The target is a transcription elongation factor from the archaeon Candidatus Marsarchaeota. The site considered here combines one face of a helix near its C-terminus, rich in aromatic and aliphatic side chains, with a short strand and neighboring loops.

Target sequence: MGWIIGMGGRRRKRKIVLKTKRTPPKVFRCPICEGFPLRLDVEKDGAVTAKCAYCGLTKSFSVAAGSEPIDAYYALLSMLGGENLG

The starting design is a 68-residue helical minibinder: SPPPLSPMEIRYVRMLAEAAMEYEGGFSEEDRREIMRRVDDVIERADSATEALREARRIVREIAARNQ

Predicted structure:
Amino acid sequence: MGWIIGMGGRRRKRKIVLKTKRTPPKVFRCPICEGFPLRLDVEKDGAVTAKCAYCGLTKSFSVAAGSEPIDAYYALLSMLGGENLG
Amino acid sequence: SPPPLSPMEIRYVRMLAEAAMEYEGGFSEEDRREIMRRVDDVIERADSATEALREARRIVREIAARNQ
């Protein structure tokens, strides 16, 4: 499999995918739609709005002030998993 | 003998691990394989989805710190 023919390296070359170590994406995979984009807006005070335009998931909640989007995503999944705990 | 995680809970734990790996970036295929192996172990042994999610995030952060 030569997927990286002419595009290659995670080394010094600029290649296909930018070598970003930390990207605070506002868009994650929607846990309900299995891969459709989830908008995740985290304000500096910790207010979070999660919305999926495809399935209509809408959640508003709070995390610690200064939290990063990945922390908000963790909180969202914990909340959804907790609601379904038997 | 706590009940096993549901298929939905398992999916959420795996989705968190993948999102965390993408957020950190820079993991080799070997690191990703190690992370997911440990995440699967947590899924089998966790008392709750909340615990498994917490452990999955911790695993990714530990290996990211190792690579720093």

All structures and outcomes described here are computed rather than measured, and real binding may differ.

In the starting complex, the binder's first helix lays Tyr12, Met15, Leu16, Ala19, Ala20 and Tyr23 across the site, and its third helix adds Leu53. Salt bridges join binder Arg11, Glu18 and Arg57 to target Glu34, Arg29 and Asp71, respectively.

The first candidate, A19W, replaces a methyl group that rests against target Phe28 and Tyr73. With this substitution, predicted binding falls sharply. The binder can no longer be placed reliably, which suggests that there is no room for an indole beside these aromatic rings.

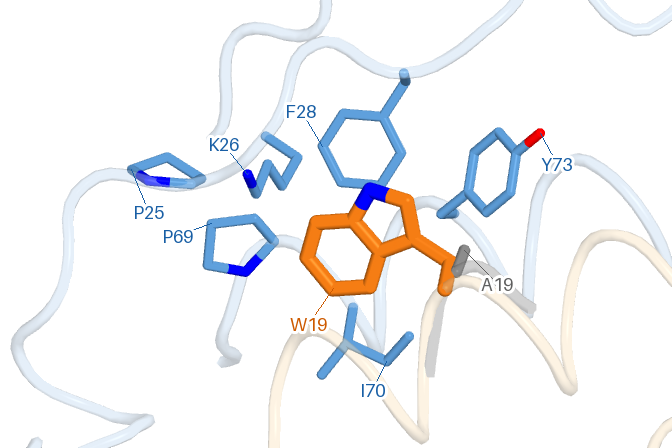
A19W, with the old side chain in gray, the new one in orange, and target residues including Phe28 and Tyr73 in blue. These views use one predicted model apiece and draw its polar contacts as dashes; the discussion ignores those that don't recur across predictions.

E9Y changes a first-helix glutamate that only grazes target Asn84 and Leu85. The modelled effect is neutral. The tyrosine lies against target Gly81 and hydrogen-bonds to its backbone, but these contacts bring no evident benefit, and the starting design stays in place.

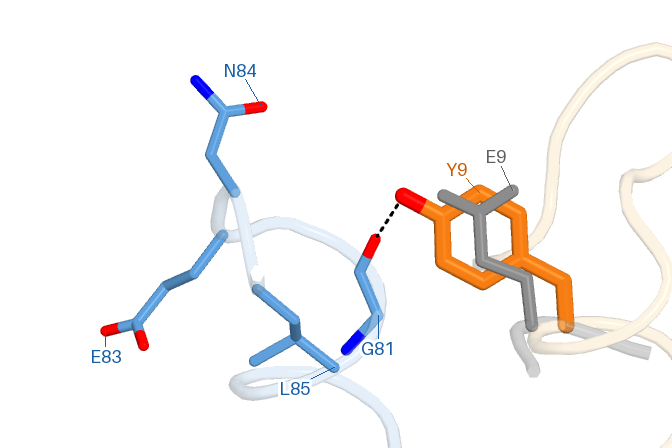
E9Y beside target Gly81, Asn84 and Leu85.

G25L adds a side chain to a binder loop position with no lasting target contact. The change leaves predicted affinity essentially unaltered. Leucine finds no stable partner either, so its nonpolar surface presumably goes unused.

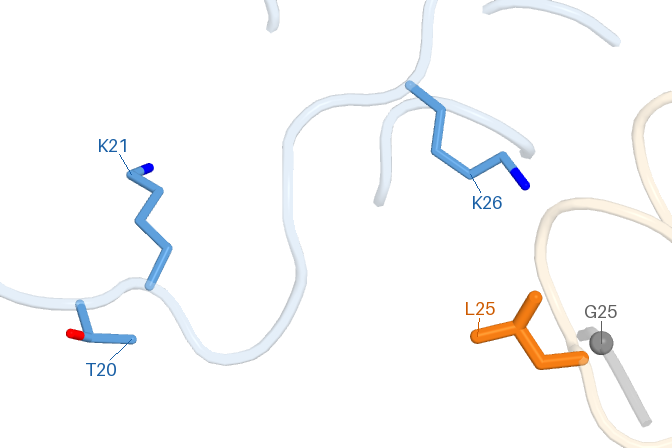
G25L with target Thr20, Lys21 and Lys26.

L53Q puts an amide in the third helix, where leucine meets target Tyr74, Leu77 and Ser78. This variant is predicted to be a weaker binder than the starting design. Glutamine hydrogen-bonds to Ser78 and the target backbone, but no longer lies against Tyr74, and binder Ala20 leaves target Ile70. The new bonds apparently do not repay the loss of nonpolar contact.

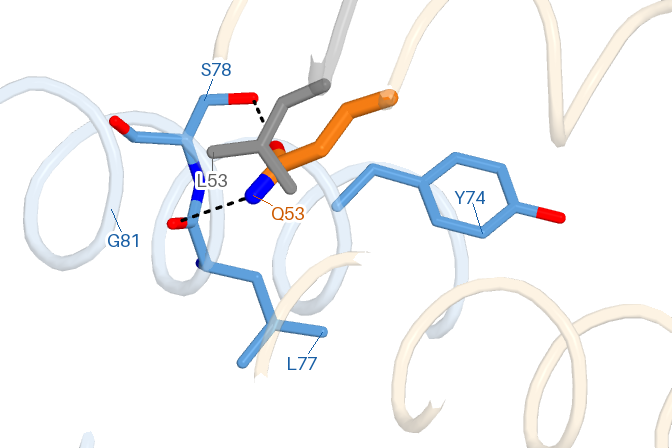
L53Q with target Tyr74, Leu77 and Ser78.

L16R introduces a charge where the binder's leucine touches target Tyr74 and Leu77. Once it is applied, expected binding drops steeply. No dependable bound arrangement emerges, probably because a guanidinium group is costly to strip of water against such a hydrophobic surface.

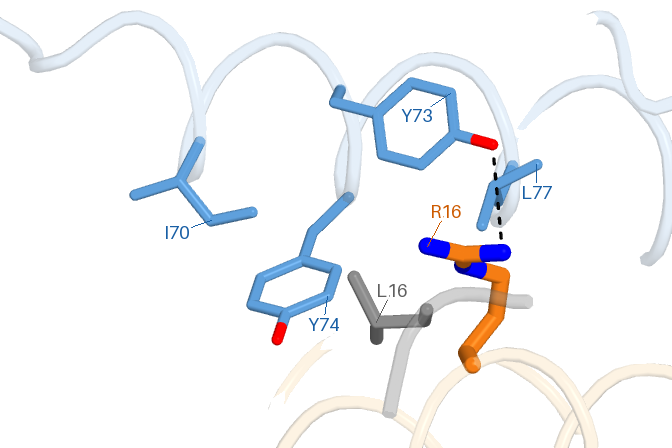
L16R with target Ile70, Tyr73, Tyr74 and Leu77.

L16F exchanges the same leucine, beside target Tyr74 and Leu77, for an aromatic residue. The prediction is favorable, and this candidate becomes the best design so far. Phenylalanine keeps both partners and also reaches target Ile70 and Tyr73, so the broader nonpolar side chain seems to cover the helix face more fully. Elsewhere, the backbone of binder Thr50 gains a hydrogen bond to target Tyr74, while binder Ala20 loses contact with Ile70.

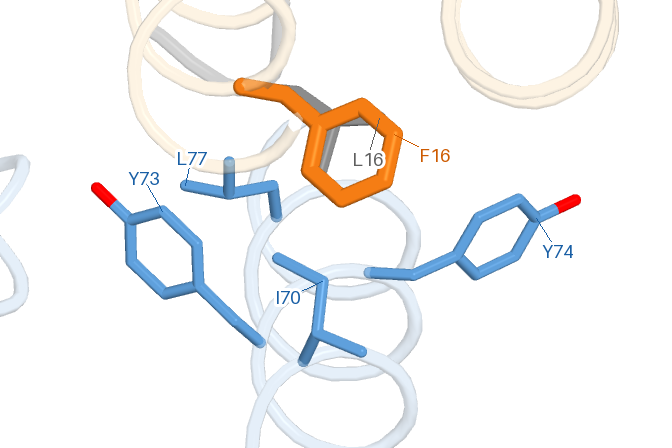
L16F with target Ile70, Tyr73, Tyr74 and Leu77.

With L16F carried forward, M15A shortens a side chain that lies along target Arg29 and Pro31. The change decreases the binder's predicted affinity. Alanine merely brushes target Tyr73, and binder Phe16 loses its contact with that ring. Methionine's length is probably needed to reach the target's strand and adjoining loop.

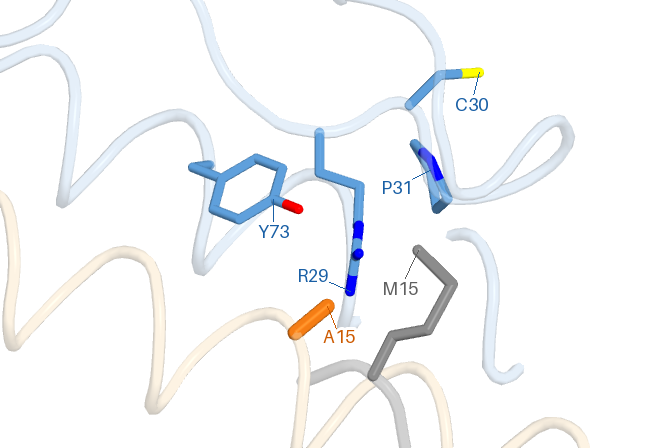
M15A with target Arg29, Pro31 and Tyr73.

L53A trims the binder leucine that spans target Tyr74, Leu77 and Ser78. The variant is computed to bind far more weakly than the best design so far. Alanine retains only Tyr74, the binder shifts, and its Phe16 parts from target Tyr73 and Leu77. Leucine's bulk thus appears to help seat the first helix as well as the third.

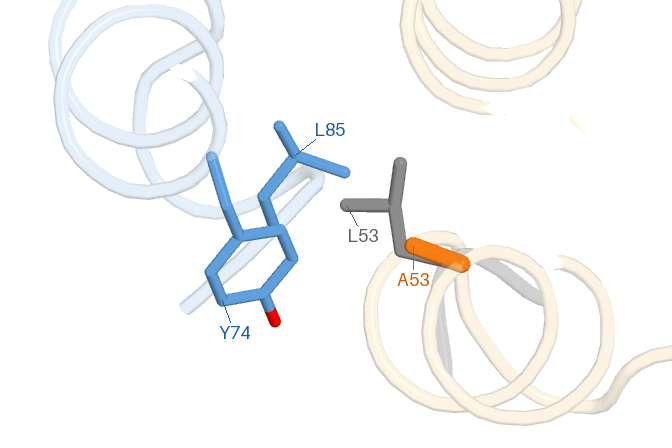
L53A with target Tyr74 and Leu85, the old binder superimposed on the new pose.

E9A removes a carboxylate that now makes only glancing contact with target Gly81 and Leu85. Predicted binding stays flat. Alanine has no persistent partner, and although binder Arg11 and Ala49 pick up contacts, the simplest reading is that the glutamate contributes little.

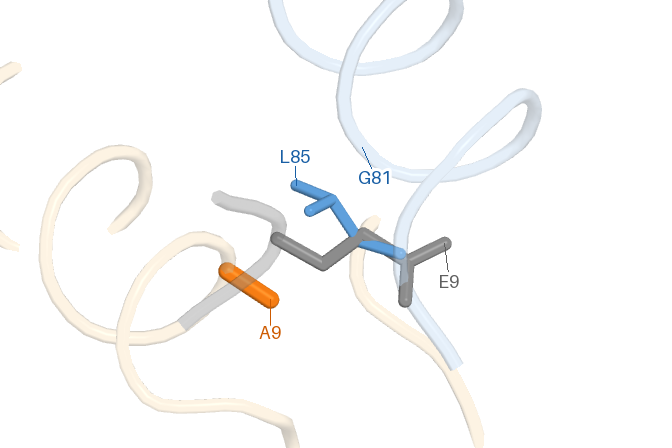
E9A beside target Gly81 and Leu85.

Y23M replaces a first-helix tyrosine that rests on target Pro25, Glu68 and Ile70 and hydrogen-bonds to Glu68. The computed effect is unfavorable. Methionine touches target Pro24 and Ile70 but loses Glu68. Either the hydroxyl or the flat ring may be what matters, since both are removed together.

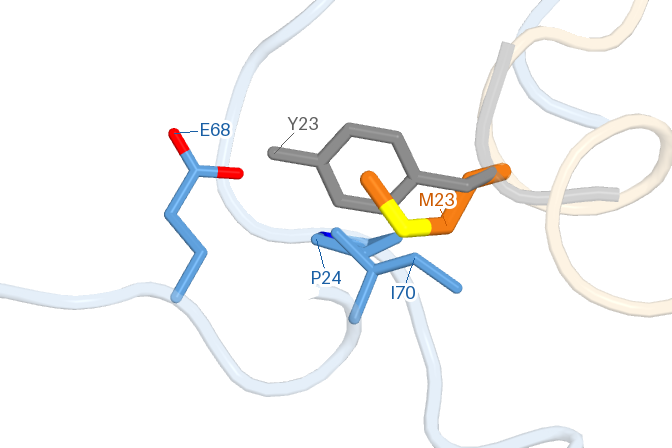
Y23M with target Pro24, Glu68 and Ile70, the old binder superimposed on the new pose.

Y12D places a short acid where the binder's tyrosine nestles among target Pro31, Leu77, Leu80 and Gly81. The substitution lowers expected affinity. Aspartate hardly reaches Pro31 and Leu77, probably leaving this nonpolar patch between loop and helix poorly covered. A new hydrogen bond from binder Arg11 to the backbone of target Pro31 does not compensate.

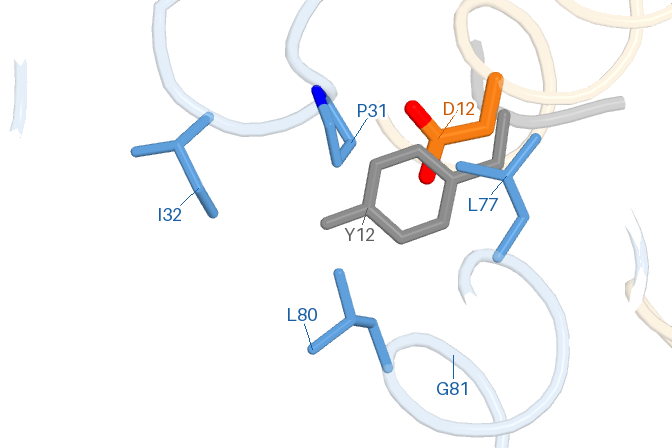
Y12D with target Pro31, Leu77, Leu80 and Gly81.

E9Q converts the glutamate that skims target Gly81 and Leu85 into its amide. This variant is predicted to be the stronger binder, making E9Q/L16F the best design so far. Glutamine sits against Gly81 and hydrogen-bonds to its backbone. Binder Met8 and Ala49 gain contacts with Leu85 and Gly81, respectively, while the backbone bond from binder Thr50 to target Tyr74 is lost.

An amide can donate a hydrogen bond to a backbone carbonyl, as a carboxylate cannot. Yet tyrosine also bonds to that backbone without benefit in the starting design, and alanine removes the charge without benefit. Glutamine may simply fit this edge better, but the contacts do not fully explain the gain.

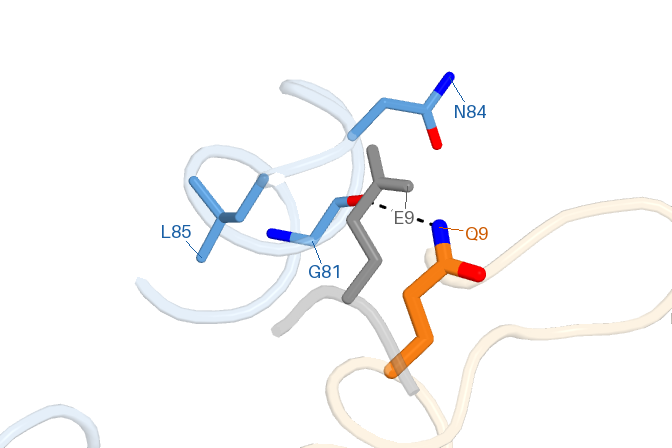
E9Q beside target Gly81, Asn84 and Leu85.

On the E9Q/L16F background, R54A truncates a third-helix arginine that leans on target Tyr74. Expected binding holds roughly level. Alanine scarcely meets the ring, but binder Arg57 now touches it and may stand in. Binder Met8 and Phe16 also lose contacts at no apparent cost. The substitution is not kept.

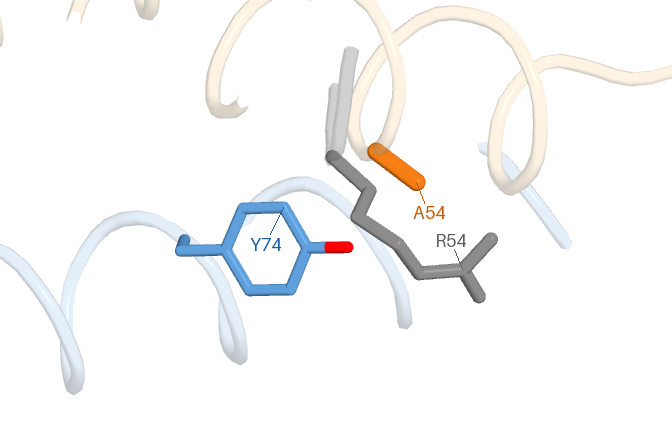
R54A beside target Tyr74.

Y12T substitutes a small, branched residue for the ring that contacts target Pro31, Leu77, Leu80 and Gly81. The prediction is strongly unfavorable. Threonine keeps only Leu77, and binder Met8 and Thr50 separate from target Leu85 and Ser78. Since both a neutral and a charged replacement do harm, loss of the large ring is the likely common cause, though why threonine fares worse than aspartate is unclear.

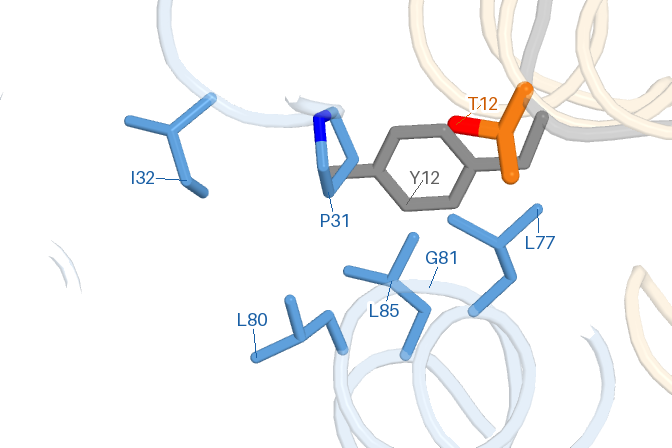
Y12T with target Pro31, Leu77, Leu80 and Gly81.

L53R brings a long, charged side chain to the leucine's place against target Tyr74, Leu77 and Ser78. The change reduces modelled affinity. Arginine preserves those contacts and adds a salt bridge to target Glu83, which also bonds to the binder's backbone. However, binder Gln9 loses target Gly81, and binder Met8 loses target Leu85. The new polar network may come at the expense of the old contacts, besides placing a charge near nonpolar groups.

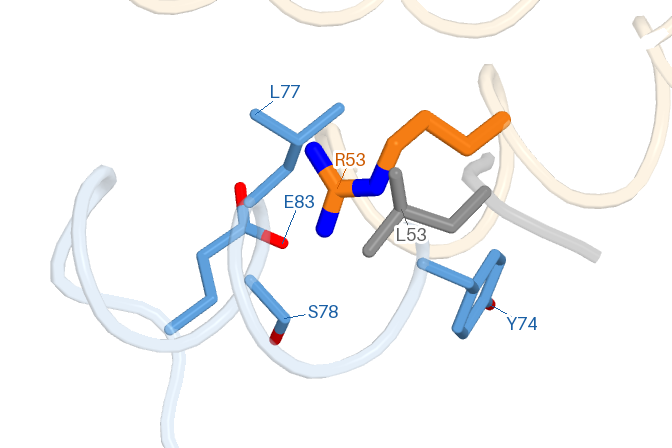
L53R with target Tyr74, Leu77, Ser78 and Glu83.

T50Y enlarges a third-helix threonine that touches and hydrogen-bonds to target Ser78. The variant is expected to bind more weakly than the best design so far. Tyrosine meets target Tyr74 instead, and binder Met8 loses target Leu85. Threonine probably holds its hydroxyl at a distance suited to Ser78, which the longer side chain cannot match.

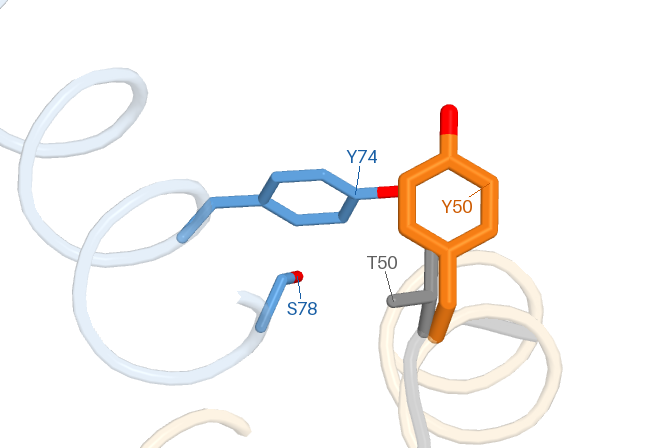
T50Y with target Tyr74 and Ser78.

G25I places a branched side chain at the binder's loop glycine, which has no stable partner on the target. Predicted binding remains about the same, and the glycine is retained. Some contacts shift elsewhere, but isoleucine, like leucine, does not engage the target, suggesting that this position lies outside the interface.

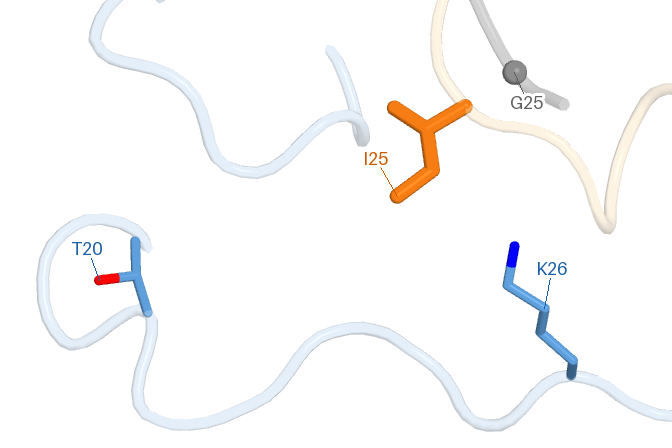
G25I with target Thr20 and Lys26.

The best design overall is E9Q/L16F, which has a confidently modelled interface and is predicted to bind far better than the starting design.

Final sequence: SPPPLSPMQIRYVRMFAEAAMEYEGGFSEEDRREIMRRVDDVIERADSATEALREARRIVREIAARNQ

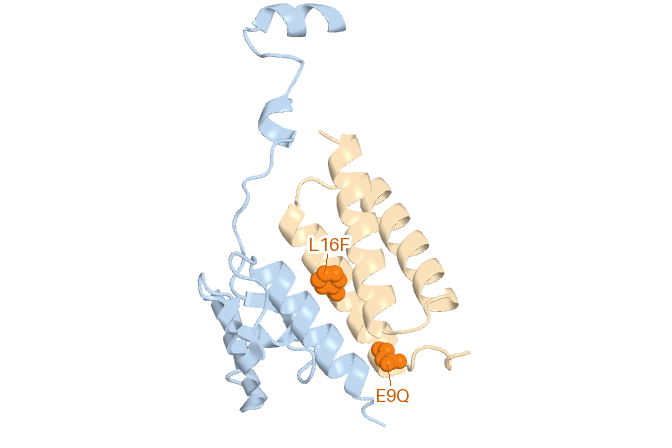
The final complex, with the target in pale blue, the binder in pale orange, and binder Gln9 and Phe16 as orange spheres.

The predictions favor a binder that covers the target's helix face with well-fitted hydrophobic side chains: phenylalanine at binder position 16, leucine at 53 and a large ring such as tyrosine at 12. Toward the target's strand, they favor a long methionine at 15 and a small alanine at 19. Around this core, the preferred residues combine close contact with a hydrogen bond, as binder Gln9, Tyr23 and Thr50 do with target Gly81, Glu68 and Ser78. Binder positions 25 and 54 tolerate the substitutions tried. The predictions argue against great bulk at 19 or 50, shortening at 12, 15 or 53, and charged or strongly polar side chains in the hydrophobic core, even when these add hydrogen bonds or a salt bridge.